A proline at the start of a helix marks this site on the bacterial dTTP/UTP pyrophosphatase, with an arginine beside it and a pair of aspartates nearby. A 73-residue minibinder lays two helices across this surface.

Target sequence: MKNIILASGSPRRHQLLNMIGLQHTVISPTVDEDSIKNSDPIQLAIQLAELKAKEVAHKNQFDLLIAADTIVVLDDKILGKPQTETDAFTMLSLLSGKSHSVITGVTFVNKKMELHSFYVESKVTFSELDNTEISSYIAGGSPMDKAGAYGIQDDLGSLFVKRIDGDYYNVVGLPINQLYNELKHFSPDITEGILRQNSPLNSKV

Starting binder: MSREELKAELAKVQAEYEILETKWEKLIKEAHALDDSPEGKKKKAELNKEIEALDAKSEKLFDRIMELYAALQ

In silico complex, binder last:
Amino acid sequence: MKNIILASGSPRRHQLLNMIGLQHTVISPTVDEDSIKNSDPIQLAIQLAELKAKEVAHKNQFDLLIAADTIVVLDDKILGKPQTETDAFTMLSLLSGKSHSVITGVTFVNKKMELHSFYVESKVTFSELDNTEISSYIAGGSPMDKAGAYGIQDDLGSLFVKRIDGDYYNVVGLPINQLYNELKHFSPDITEGILRQNSPLNSKV
Amino acid sequence: MSREELKAELAKVQAEYEILETKWEKLIKEAHALDDSPEGKKKKAELNKEIEALDAKSEKLFDRIMELYAALQ
């Protein structure tokens, strides 16, 4: 059995790897994400994923390590996690009726300590939101730990999204389609394990 | 199911799922804060068992949310 580490504290990333049958151990990185400054959101997402990967890889033994970082971008401005409910209201008001980018950087590390990074970008279009809808969503408490102040998998957030252009799972937290394709080249023995898990002899209902 | 029934079911499942996410994050944080003493290892094993039970519930709700979202598109 391969020892796979998910270097992320995200419950959604954990569930996405479970969904594709990739058994893993969760280790949350403790890096200072503010230690990296870059105005290019693609490079920032990659650099943050690499920072998380290196920190966890240094302290652990594994056959494969996966790290990720997700950034929300509106009109070339990176939207972080809201600091207050007022901040969350402001972010959701800015996103209302507009399209924004969700960019995830992903980094693999193998047991030889070789790194491979890639990114995926999805475009998300919000419906026009009124103040009551925004306030009700914030009162539920869900937005405070999420970039851009929303999550598609919980609360009313899924009802705000009018259209996704690109990988839906990327908006959830991890671009599992591209991740699988990249993994076929980086660690083919691990992707063979996924396929055997779904064979008729080993299928679950 | 009607569109109204699908929306109601989605909201219900999302609320349940959010509760499980919060528990999961707390348990993971607690497990990672424990030391390698015999007491720490014993407590970590207890937390991991609880996390495994939580994962089983969470996986079902996660899949259901994706099904309901797809049905509403």

The interfaces are computer models, and all effects on binding are predicted from them, not measured. Each round modifies the baseline, the best design so far, and its substitutions carry forward only if it improves on that design.

Relative to the starting baseline, E18Q with F62D is predicted to bind far worse. The variant cannot be placed reliably, so only the old contacts guide us. Binder E18, on helix 1, hydrogen bonds to target S142, while F62, on helix 2, rests against target Q15, L16, Q153 and V172. A short, charged aspartate seems ill suited to that partly greasy patch.

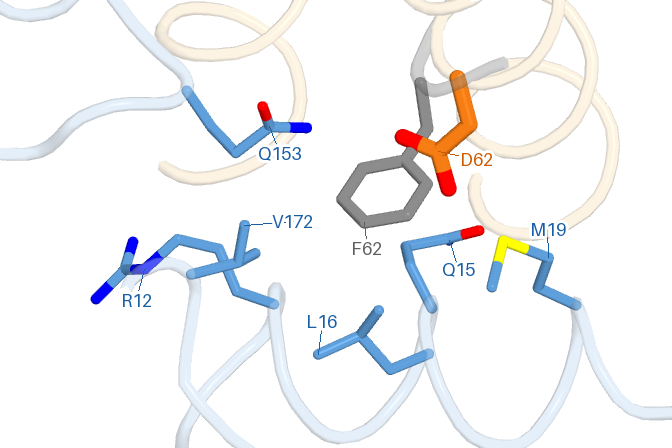
F62D overlaid on the baseline, with the old side chain gray, the new one orange, and target residues including Q15, L16 and V172 blue. Dashes in these pictures mark polar contacts in a single prediction; the description keeps to bonds found in a majority of the models.

With E18Q and W24Y, binding is expected to decrease. Binder Q18 keeps the hydrogen bond to target S142, but Y24 covers only target P11 and H14, where tryptophan also reaches G9, S10 and V26. New polar contacts elsewhere, including a salt bridge from binder E21 to target K146, may not make up for the smaller ring.

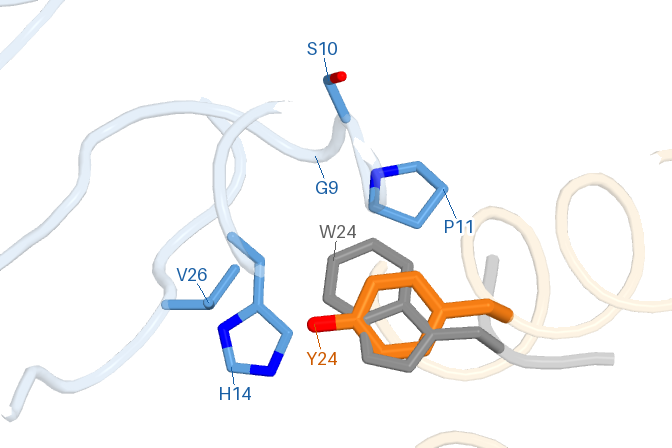
W24Y beside target G9, S10, P11, H14 and V26.

Built into the baseline, E59D and M66Q are predicted to loosen binding sharply. Binder E59 only grazes target Q15 and N18, whereas M66 lies against target M19, Y168 and Y169. No dependable pose emerges, but a polar amide among those hydrophobic side chains is a plausible cost.

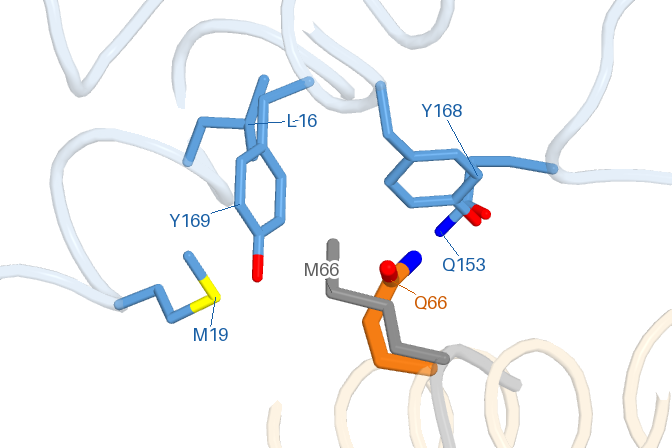
M66Q overlaid on the baseline near target M19, Y168 and Y169.

Compared with the baseline, the H32E, I65A and M66I variant has much weaker computed binding, and its placement is uncertain. Binder H32 normally hydrogen bonds to the backbone of target V26 and leans on I27 and S28, while binder I65 skims target Q153. With M66 also becoming branched, both ends of the interface change at once.

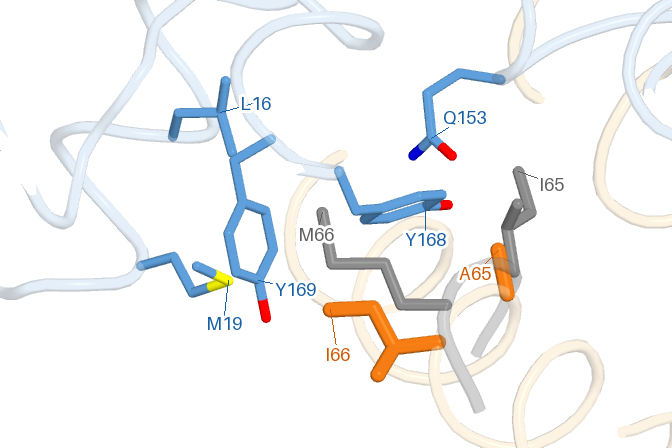
M66I and I65A overlaid on the baseline near target M19, Q153 and Y169.

Once E25M, D55S and Y69I are in place, binding is expected to fall. In the baseline, binder E25 touches target P11, D55 hydrogen bonds to target H14, and Y69 lies against target Y168. Serine and isoleucine may lack the reach for the latter partners, though the new geometry is too uncertain to tell.

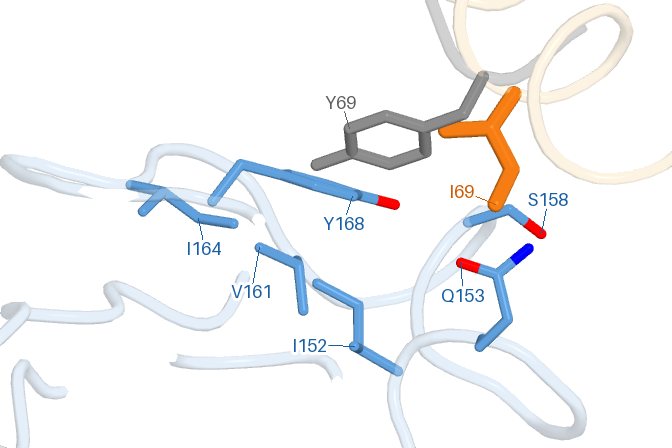
Y69I with target I152, Q153 and Y168.

Introducing D55A and F62V greatly weakens predicted binding and leaves the pose unresolved. Alanine cannot make the side-chain hydrogen bond to target H14. Valine remains hydrophobic, but is presumably too small to span target L16 and V172 as the phenyl ring does.

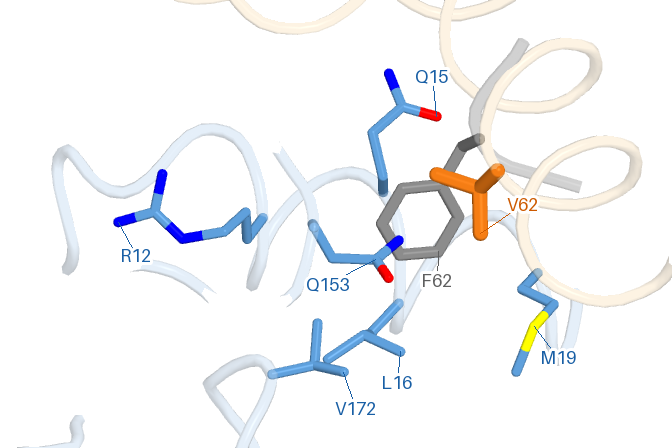
F62V overlaid on the baseline near target Q15, L16 and V172.

Against the baseline, E21D with I65V is predicted to bind far worse. Each substitution removes just one carbon, yet the model finds no convincing placement. Binder E21 lies on target P11 and forms a salt bridge with R12, which a shorter acid may struggle to reach. A cost from trimming binder I65, near target Q153, is also possible.

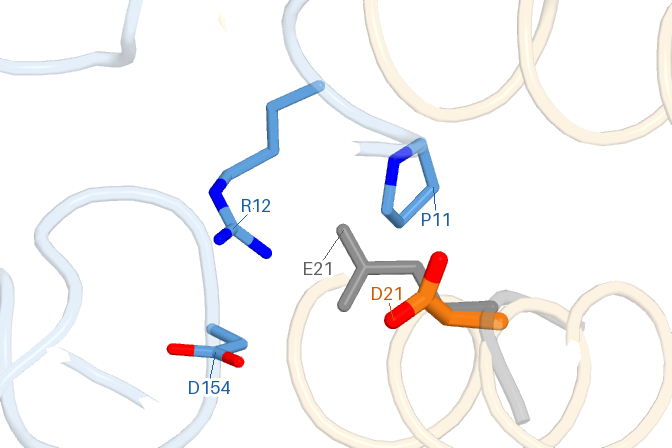
E21D overlaid on the baseline near target P11, R12 and D154.

With H32E and I65V, binding is expected to drop steeply, again without a trustworthy pose. An acid replaces the binder ring that lies along target V26, I27 and S28. Both substitutions have appeared in other poor combinations but never alone, so their costs cannot be separated.

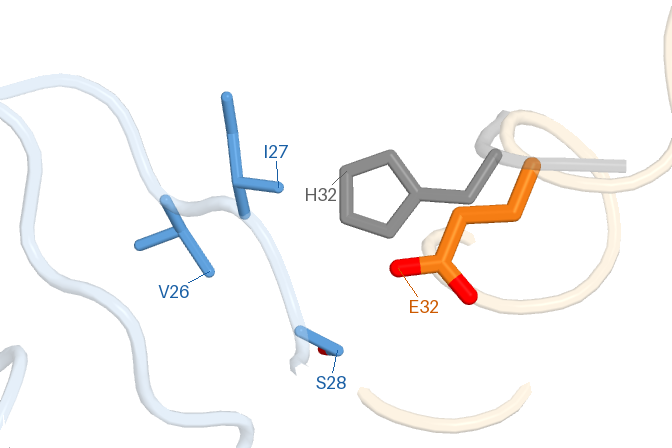
H32E overlaid on the baseline along target V26, I27 and S28.

Engineered into the baseline, I28Y and D55Y loosen modelled binding severely. Binder I28 sits against target V26, and D55 against target H14. Two bulky rings could crowd these neighbouring spots, although there is no reliable structure in which to check that.

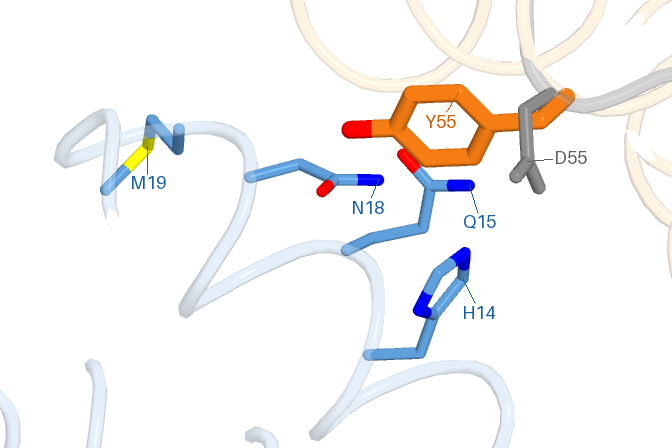
D55Y overlaid on the baseline near target H14, Q15 and N18.

Relative to the baseline, the combination of E18N, S58M and Y69F is predicted to bind worse. Binder N18 loses the hydrogen bond to target S142, and M58 merely brushes target P11 and Q15. Binder F69 extends its packing from target Y168 to I152 and S158, so any benefit there is apparently outweighed, perhaps by the shortening at binder position 18.

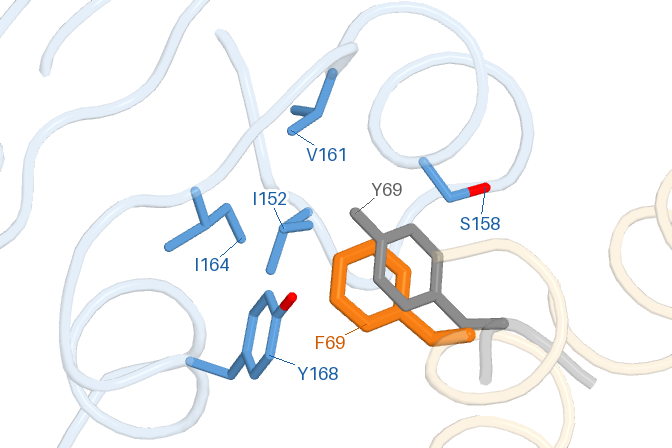
Y69F with target I152, S158 and Y168.

When E21D is paired with H32S, binding is expected to decline. Binder D21 stays on target P11 but loses the salt bridge to R12, supporting the idea that length matters here. Binder S32 touches target I27 and hydrogen bonds to the backbone of S28 instead of V26. Elsewhere, binder E18 loses its bond to target S142, and E25 leaves target P11.

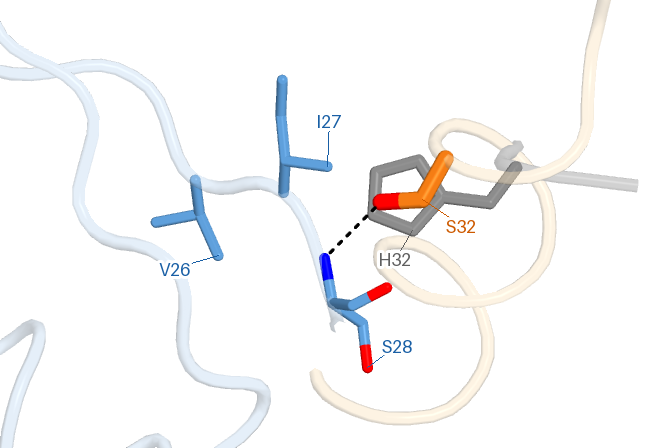
H32S beside target V26, I27 and S28.

Putting S58T and F62V into the baseline is predicted to weaken binding greatly. Binder S58 makes only glancing contact with target Q15, so suspicion falls on removing the ring from target L16 and V172. The pose is undetermined, as with the other F62 replacements, though each comes with a second substitution.

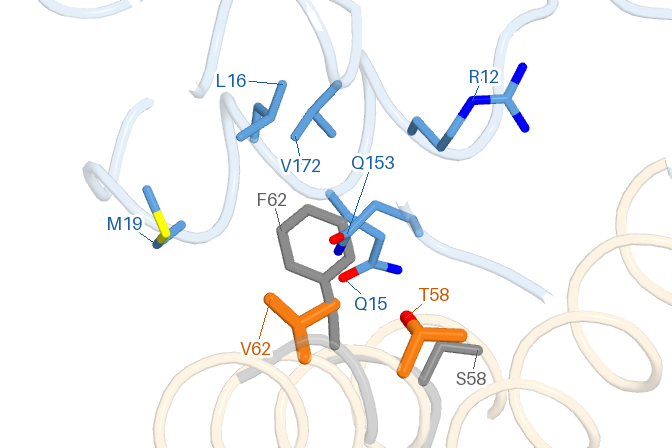
F62V and S58T overlaid on the baseline near target Q15, L16 and V172.

Compared with the baseline, the E25Q, H32Q and Y69M variant is predicted to bind better, and it becomes the new baseline. Binder Q25 stays on target P11, sheds a negative charge near D145, and hydrogen bonds to the G9 backbone. Binder Q32 keeps the packing against target I27 and S28, moving its backbone bond from V26 to S28. Flexible binder M69 contacts target I152 and Q153 as well as Y168. Any of these could contribute, and together they outweigh losing binder Q14's bond to target S158 and F62's contact with target Q153.

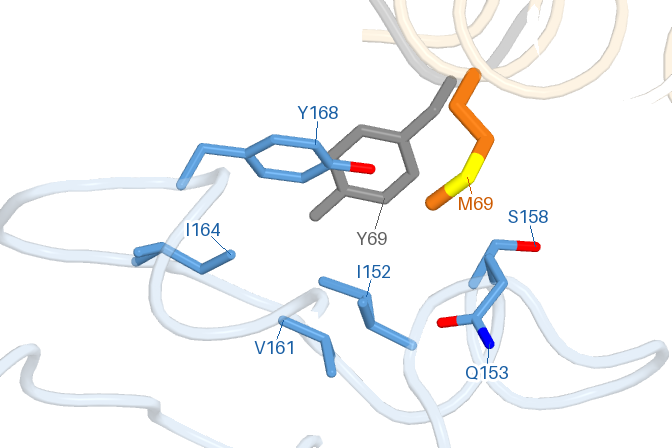
Y69M with target I152, Q153 and Y168.

With K7R and Q14N added, binding is expected to increase, and both carry forward. Early in helix 1, R7 settles against target L159, which lysine only skims. Binder N14 gives up glutamine's backbone hydrogen bonds to target Q153 and D154, while binder A11 comes to rest on target D155. The shorter amide may let the helix seat differently, but the contacts explain the gain only partly.

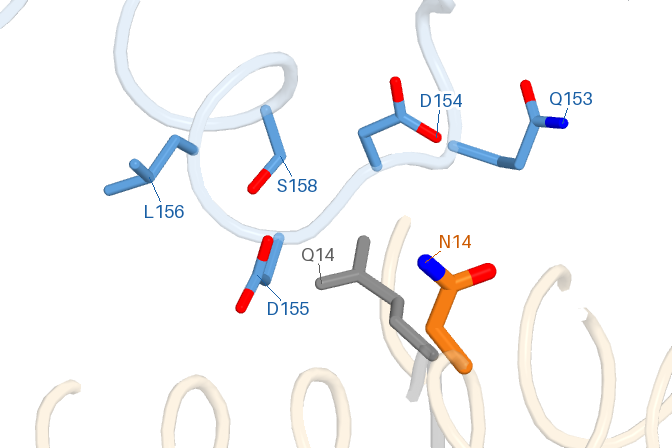
Q14N beside target Q153, D154 and D155.

Built into this baseline, R7K, N14D and S58A loosen predicted binding. Binder K7 holds the contact with target L159 this time, and A58 is as peripheral to target Q15 as serine. The clearest difference is that binder D14 puts a negative charge beside target D154, making repulsion the likeliest explanation.

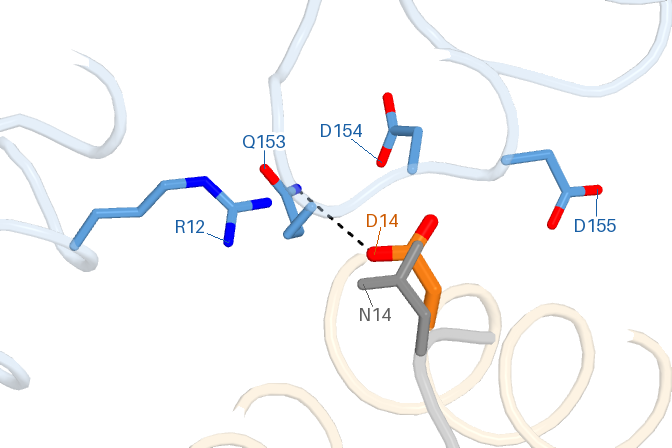
N14D with target R12, Q153, D154 and D155.

Relative to the baseline, A11L with Q32Y has weaker modelled binding. Binder L11 still meets target D155, gaining no new partner for its bulk. Binder Y32 keeps target I27 but loses both the packing and the backbone hydrogen bond at S28, suggesting that an amide suits this edge better than a large ring.

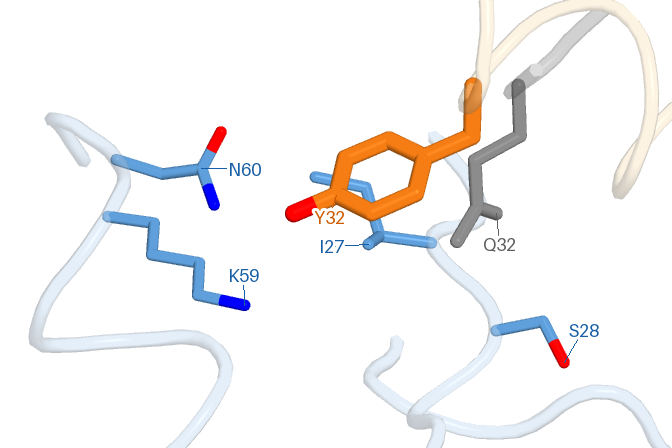
Q32Y with target I27, S28, K59 and N60.

Once T22P and D63K are included, binding is expected to rise, and both join the baseline. Neither position touches the target steadily, before or after. Elsewhere, binder E18 gains a salt bridge to target K146, and M66 picks up target Y169 again. Proline might bend helix 1, and lysine makes helix 2 more positive, but no direct contact explains the result.

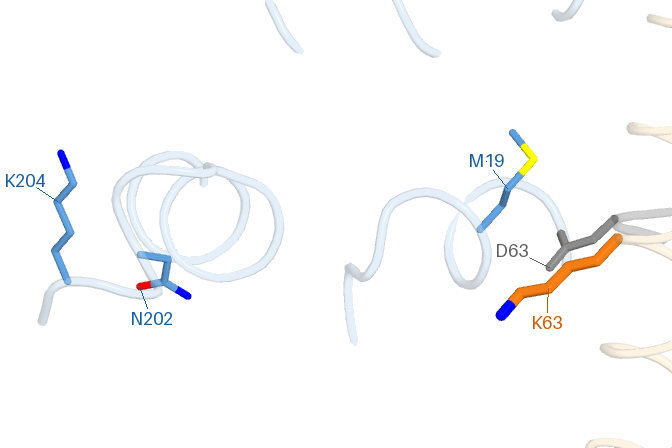
D63K with target M19, N202 and K204.

Introducing D55I and M69Q is predicted to loosen binding drastically, with no credible pose. Isoleucine cannot hydrogen bond to target H14 as aspartate does, and glutamine brings a polar tip to where methionine lies against target I152, Q153 and Y168. Either could be responsible.

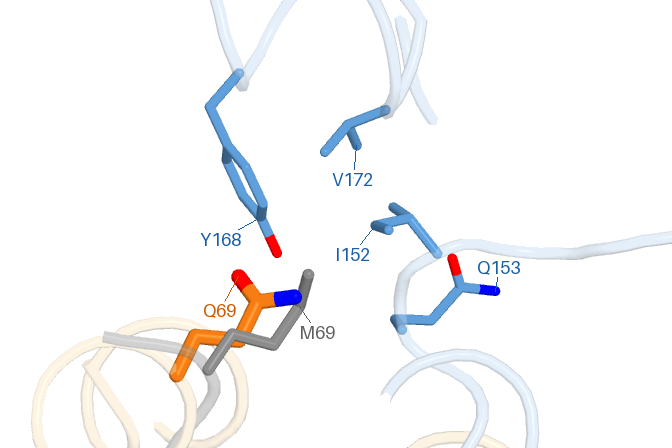
M69Q overlaid on the baseline near target I152, Q153 and Y168.

The best design overall carries K7R, Q14N, T22P, E25Q, H32Q, D63K and Y69M. It is predicted to bind far better than the start, and its interface is modelled with confidence.

Final binder: MSREELRAELAKVNAEYEILEPKWQKLIKEAQALDDSPEGKKKKAELNKEIEALDAKSEKLFKRIMELMAALQ

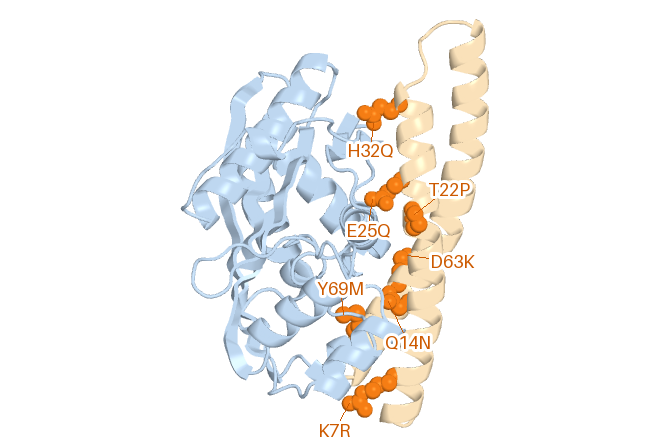
The final complex, with the target pale blue, the binder pale orange, and side chains that differ from the start as orange spheres.

The predictions favor a binder with large hydrophobic anchors: W24 over target S10, P11, H14 and V26, backed by I28, and F62 against target Q15, L16 and V172. Beyond these, they favor flexible methionines at binder positions 66 and 69, facing the patch around target Y168 and Y169. Acids belong where they have partners, with long E18 and E21 reaching target R12, E18 also meeting target K146 and S142, and D55 bonding to target H14. Neutral amides suit binder position 14 beside target D154, and positions 25 and 32 against the target backbone at G9 and S28, while binder R7 covers target L159.

The predictions discourage shrinking the aromatic anchors, shortening the glutamates, replacing binder D55, trimming I65, making positions 66 or 69 polar, or placing acids at 14 or 32. Because every round combines substitutions, each of these single-position preferences remains an inference.